A nanobody against the flagellar chaperone FliS

Our starting design is a nanobody of 121 residues that rests all three CDR loops on a mostly helical surface of FliS, a flagellar secretion chaperone from Burkholderiales.

Target sequence: MFAPFRSQASAYGRVQVETSVSTADPHALVLMLFDGALSAIATARGALQRQDIEAKGHSIGKAVRIVEEGLRGGLNPAGGELASNLNNLYVYINGRLTHANLRNDDAALQECHDLLSGLRDAWTRMQTPQQNAA

Starting nanobody: QVQLVESGGGVVQPGRSLRLSCAASGFTSSINAMGWYRQAPGKQRELVARIVEVIDSTNYADSVKGRFTISRDNSKNTMYLQMNSLKPEDTAVYYCAAIRLGIGGPAEIYWGQGTQVTVSS

Predicted structure:
Amino acid sequence: MFAPFRSQASAYGRVQVETSVSTADPHALVLMLFDGALSAIATARGALQRQDIEAKGHSIGKAVRIVEEGLRGGLNPAGGELASNLNNLYVYINGRLTHANLRNDDAALQECHDLLSGLRDAWTRMQTPQQNAA
Amino acid sequence: QVQLVESGGGVVQPGRSLRLSCAASGFTSSINAMGWYRQAPGKQRELVARIVEVIDSTNYADSVKGRFTISRDNSKNTMYLQMNSLKPEDTAVYYCAAIRLGIGGPAEIYWGQGTQVTVSS
């Protein structure tokens, strides 16, 4: 009750357009985050293979940032058990990426790539325009 | 809780430039994307530019590609829209938007109050 009474300026800053969610396309944004993280891991693996340790570190750092700030940060805290399980998995992945960076461990990079690829595939199957249009 | 404040709008002649700013505050969790939308009189609100900084991705409406540039200053939590070579058809109210993906629930879009840009001779 207080919010609509406190300041007329706050009413101007809260205008939402009902169709604006569809123009943002949140499903596509999540896929972009997965693809960005997978690409960064692949780049890190290539750099590691050629022994370019600086490029490997920068690419792993990018992957960690995307997973932490994009994927984990994008979880709905009220999303229940699914959100909690995904959060734990992203924490695990970031730990494995950090380990891979410290130890130049390609197998850990492959593990993270496989986990994120599986999550991306599951995300693609959960929501499609045909199902939303039904 | 989340607040977006636009500034930098005004009246300019065709071919000139403006720089819009959007100051964001009150975020307790990560914002997944930010963008600029515009609404001309009698028309629906349309996307102008969007940035997903964590993956270094920017997207633009076809009508503004090559003329407008979206950017973000992390140290100030501020997003910018540099608008060059302005045309009369760019006349609109420009809105800053912030998008949270909200996995496990609906996505949320937060809007600013809007800033008027008028391009006329």

Every verdict on binding comes from a predicted interface, so structures and outcomes alike are computed, not measured. Numbering is sequential along each chain and follows no antibody scheme.

In CDR1, S30 lies against target G73, N32 hydrogen bonds to the backbone of target G70, and A33 meets target L29. In CDR2, R50 also meets that leucine, while V54 and I55 cover target M32, R65 and I66. CDR3 spreads I99, L101 and A107 over target A24, P26, L29 and V30. Its I103 nestles among target V30, L75 and W123, and the backbone of binder G102 and I103 hydrogen bonds to the target's at G74 and N76. Each variant makes its swaps in the best nanobody so far, the incumbent, and is judged against it.

Can we order E to D at position 53 with I to L at 99 without worrying about losing binding? Yes, predicted binding improves. Binder E53 only grazes target R65, whereas the shorter D53 forms a salt bridge with it. Binder L99 sits more loosely on target A24 and L29 than isoleucine does, but the pose shifts, bringing binder V52 against target L29 and binder L101 against target G74. The charge pair is a plausible source of the gain, though neither swap is tested alone. This variant becomes the incumbent.

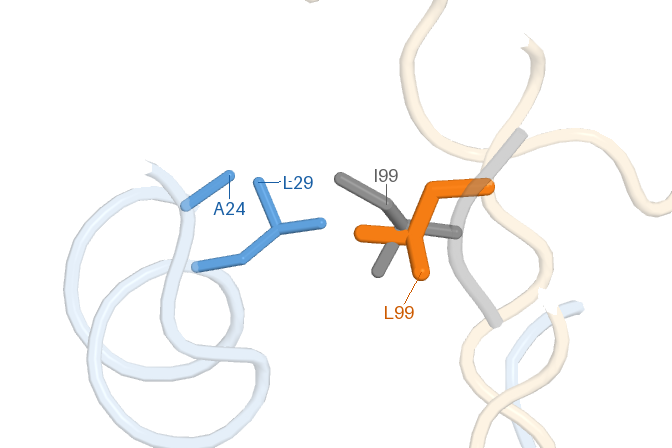
I to L at position 99 beside target A24 and L29, with the old side chain gray, the new one orange and target residues blue. Each close-up shows one of several predicted models, with close polar atoms joined by dashes; a bond that most other predictions lack is treated as absent in the text.

Might V to M at position 52, I to W at 55 and G to T at 102 make a weaker binder? Yes, a far weaker one by prediction, with no trustworthy pose. In the incumbent, V52 meets target L29, I55 fits against target M32, L33 and I66, and G102 bonds to the backbone of target G74. Each replacement is bigger, so crowding is a reasonable guess.

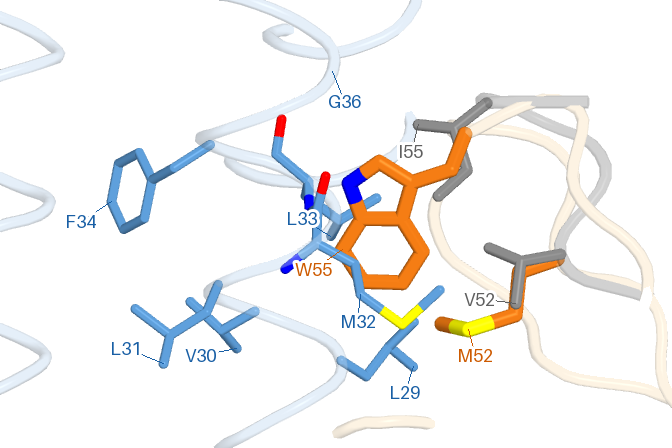
I to W at position 55 and V to M at 52, laid onto the incumbent's pose near target L29, M32 and L33.

How does G to L at position 102, with G to Y at both 104 and 105, change affinity? It lowers predicted affinity sharply, and the nanobody cannot be reliably placed. These binder glycines run past target G74, N76 and G79. Glycine allows tight turns and close backbone approach, which so much added bulk may prevent.

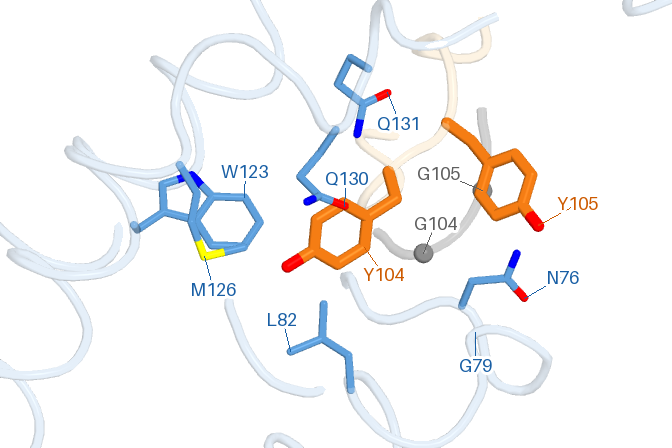
G to Y at positions 104 and 105, laid onto the incumbent's pose near target N76, G79, L82 and W123.

Would you class N to G at position 32, G to L at 104 and A to P at 107 as enhancing, neutral or detrimental? Neutral, by prediction, so the incumbent stays. Binder L104 reaches target F5, L75, L82, A83 and L86, a hydrophobic surface that glycine leaves unused. Binder P107 keeps the contact with target P26, and G32 gives up asparagine's faint contacts. The pose shifts, however, and binder V52 loses target L29, while binder L101 and G102 lose their hold on target G74. Gains and losses seem to cancel.

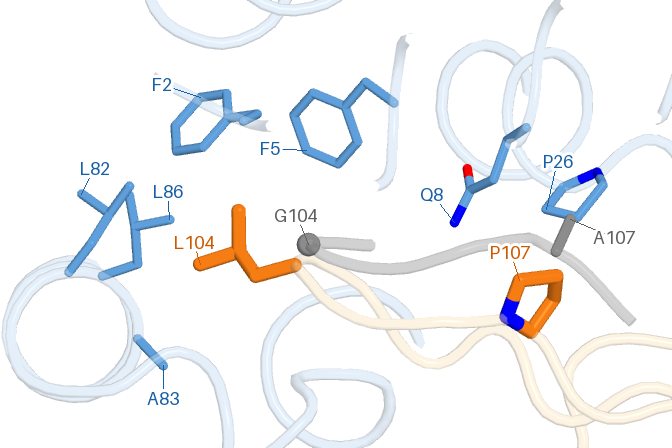
G to L at position 104 and A to P at 107, with target F5, P26, L82, A83 and L86.

Is it safe to order G to P at position 105, E to K at 108 and I to M at 109? No, binding is expected to drop steeply, and no dependable pose emerges. Binder G105 merely brushes target N76, and the other two positions have no lasting target contact, so contacts explain little. Proline may restrict the loop, or the charge reversal may disturb it.

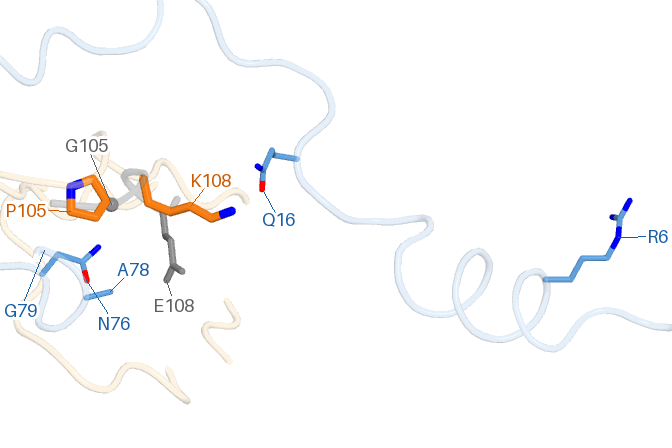
G to P at position 105 and E to K at 108, with target R6, Q16, N76 and G79.

Could you tell me whether G to Y at position 102 with I to M at 103 weakens the binder? Yes, the prediction is far weaker. Binder Y102 leans on target N76, and M103 keeps target L75 and W123 while trading target V30 and G74 for F34. But the pose moves, and the backbone hydrogen bonds to target G74 and N76 disappear. New side-chain contacts apparently cannot make up for that backbone pairing.

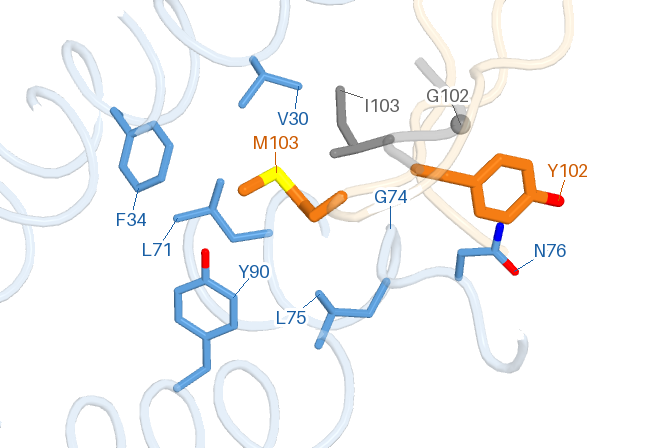
I to M at position 103 and G to Y at 102, with target V30, F34, G74, L75 and N76.

What happens to affinity with N to G at position 32, V to L at 54 and G to L at 104? Predicted affinity rises, and this variant takes over. Binder V54 touches target R65 and I66, whereas the longer L54 spans target L33, R65 and E69. Binder L104 covers target L82, A83 and L86, while G32 stays marginal. In the shifted pose, binder I103 gains target L71 and binder L101 loses target G74. The swaps at 32 and 104 also appear in the earlier neutral variant, so the difference lies in adding L54, keeping A107, or both.

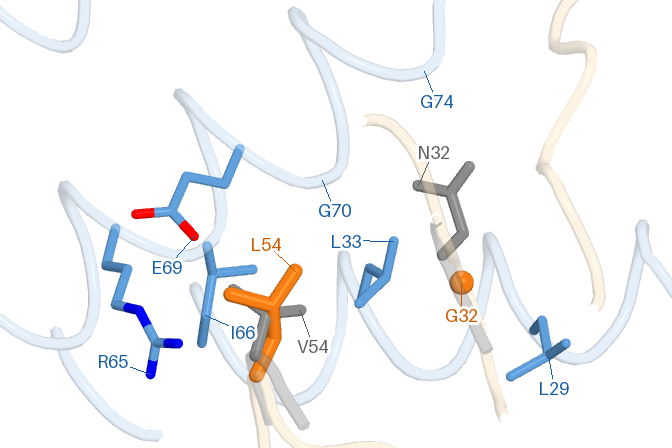
V to L at position 54 and N to G at 32, with target L29, L33, R65, I66 and E69.

Is D to Q at position 56 with L to Y at 101 enhancing, neutral or detrimental? It is predicted to be detrimental. Binder D56 has a salt bridge to target K62 that uncharged glutamine cannot keep. Binder Y101 retains target L29 but exchanges target V30 for L33, which binder L54 then no longer contacts. Either the lost charge or the larger ring could be responsible.

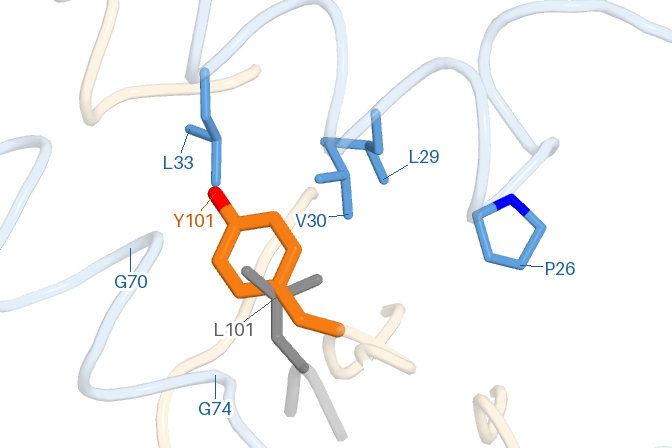
L to Y at position 101, with target P26, L29, V30 and L33.

Can we order L to G at position 99, L to F at 101 and I to V at 103 without risking binding? No, predicted binding falls a long way. Binder L99 by now rests on target P26 and L29, and glycine abandons both. As the pose shifts, binder F101 leaves target V30 for target L33 and G70. Binder V103 keeps the backbone bonds but falls short of target L71. The likely cost is a poorer hydrophobic fit.

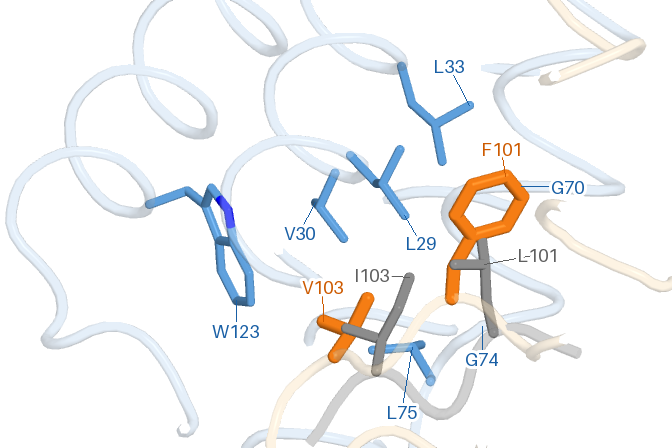
I to V at position 103 and L to F at 101, with target L29, V30, L33, L75 and W123.

I wonder, do G to F at position 32, V to I at 52 and L to I at 54 give a weaker binder? Yes, weaker as modelled. Binder F32 gains target L29 and L33, and binder I54 keeps leucine's partners, but I52 only skims target L29 and M32. The pose shifts, parting binder I55 from target L33 and binder A107 from target P26. Perhaps the new ring finds room at its neighbours' expense.

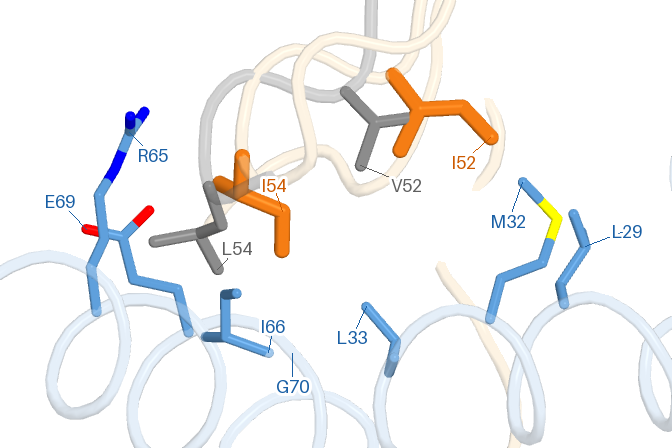
L to I at position 54 and V to I at 52, with target L29, M32, L33, R65 and E69.

How do S to F at position 29, I to N at 31 and G to K at 105 change affinity? They raise computed affinity, and all three are carried forward. Binder K105 lies along target N76, which glycine hardly reaches. Binder F29 and N31 make no steady target contact, yet S30 between them gains a hydrogen bond to target E69. Binder L101 also adds target L33, and binder L104 adds target L75. Some of the benefit may therefore be indirect, through loop shape.

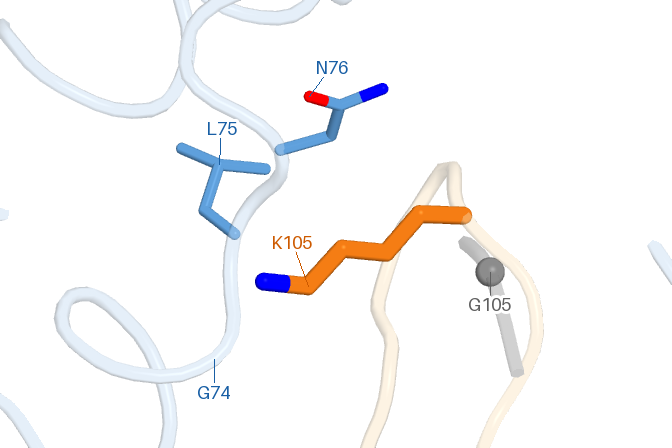
G to K at position 105, with target G74, L75 and N76.

Enhancing, neutral or detrimental: where do I to T at position 55, L to F at 99 and G to D at 102 belong? Strongly detrimental in the prediction, which settles on no credible pose. Threonine offers less hydrophobic surface to target M32, L33 and I66, phenylalanine may crowd target P26 and L29, and aspartate puts a charge where glycine lightly touches target G74 and W123. Any of these could contribute.

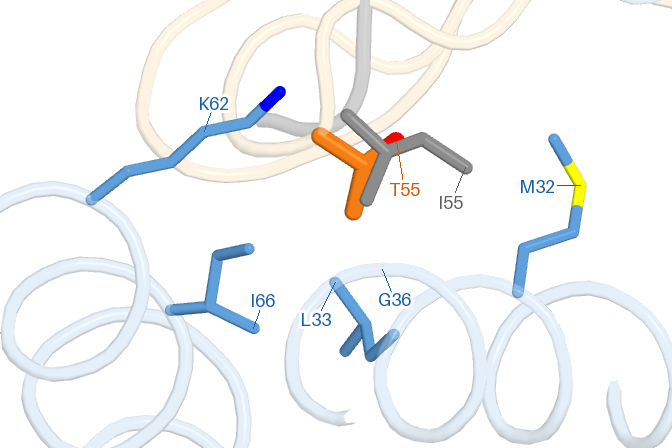
I to T at position 55, with target M32, L33, K62 and I66.

Could we order R to K at position 50 with S to Y at 57 and keep our binding? Yes, binding is expected to hold about steady. Both original residues sit at the fringe of the interface. Binder K50 now hydrogen bonds to the backbone of target T23, binder Y57 covers target M32, and binder A33 meets target L29. The contacts do not explain why these additions bring no clear gain, and the incumbent stays.

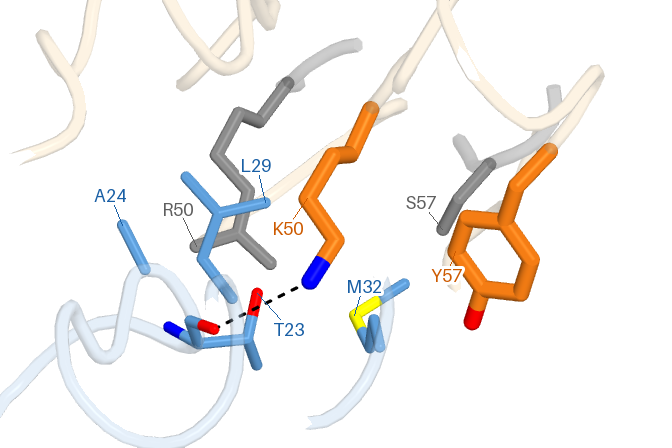
R to K at position 50 and S to Y at 57, with target T23, A24, L29 and M32.

Would S to T at position 30, L to S at 101 and G to P at 102 leave us a weaker binder? Yes, a much weaker one is predicted. Binder T30 loses serine's hydrogen bond to target E69. Binder S101 bonds to the backbone of target P26 but uncovers target L29, V30 and L33, probably a poor exchange. Binder P102 scarcely meets target G74, and in the altered pose binder I103 and L104 lose their packing against target G74 and L75, respectively.

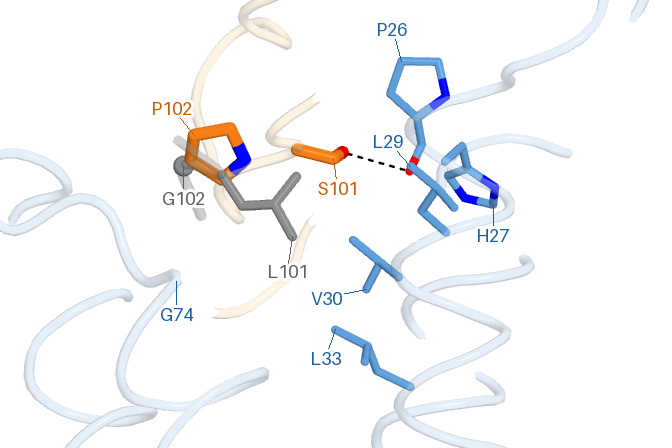
L to S at position 101 and G to P at 102, with target P26, L29, V30, L33 and G74.

What do L to Y at position 104 and K to F at 105 do to affinity? They greatly lower predicted affinity and leave the pose uncertain. The incumbent's L104 fits against target L75, L82 and A83, and both it and binder K105 engage target N76. Adjacent aromatics may be too bulky here, in keeping with the earlier variant carrying tyrosines at both positions.

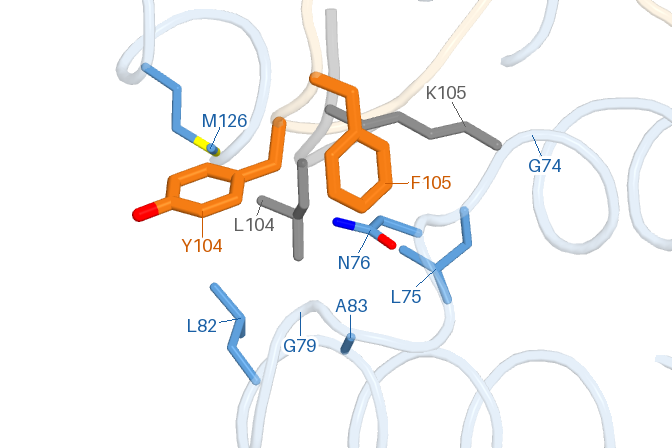
L to Y at position 104 and K to F at 105, laid onto the incumbent's pose near target L75, N76, L82 and A83.

The best design overall is thus the variant that introduces F29, N31 and K105, on top of the inherited G32, D53, L54, L99 and L104. It is predicted to bind far better than the start, with a confidently modelled interface.

Final nanobody: QVQLVESGGGVVQPGRSLRLSCAASGFTFSNGAMGWYRQAPGKQRELVARIVDLIDSTNYADSVKGRFTISRDNSKNTMYLQMNSLKPEDTAVYYCAALRLGILKPAEIYWGQGTQVTVSS

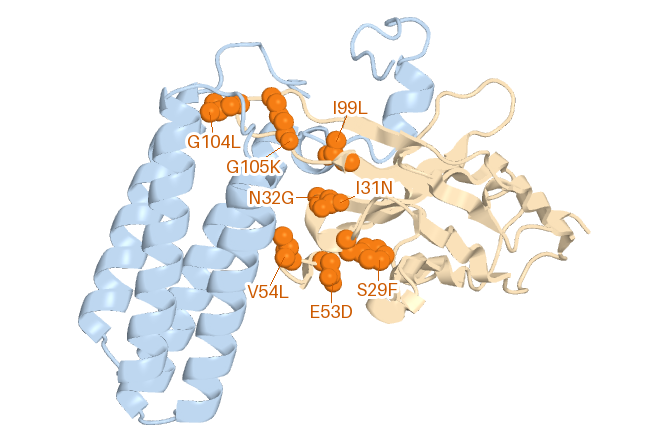
The whole final complex, with the target pale blue, the binder pale orange and side chains that differ from the start as orange spheres.

So what does FliS want from a binder? The predictions favor medium-sized aliphatic side chains across its hydrophobic face. In CDR3, that means L99 and L101 over target P26, L29, V30 and L33, I103 against target V30, L71 and L75, and L104 on target L75, L82 and A83, with the backbone of binder I103 bonded to target G74 and N76. In CDR2, it means L54 and I55 around target L33 and I66. Polar partners complete the site: binder D53 for target R65, binder D56 for target K62, and binder S30 for target E69, with binder K105 lying along target N76.

The predictions also favor keeping glycine at binder position 102, since every variant replacing it fares far worse. They disfavor variants with aromatics or serine at 101, glycine or phenylalanine at 99, tryptophan or threonine at 55, or aromatics at both 104 and 105. Because these swaps always come in groups, each warning describes a pattern, and none proves a single residue responsible.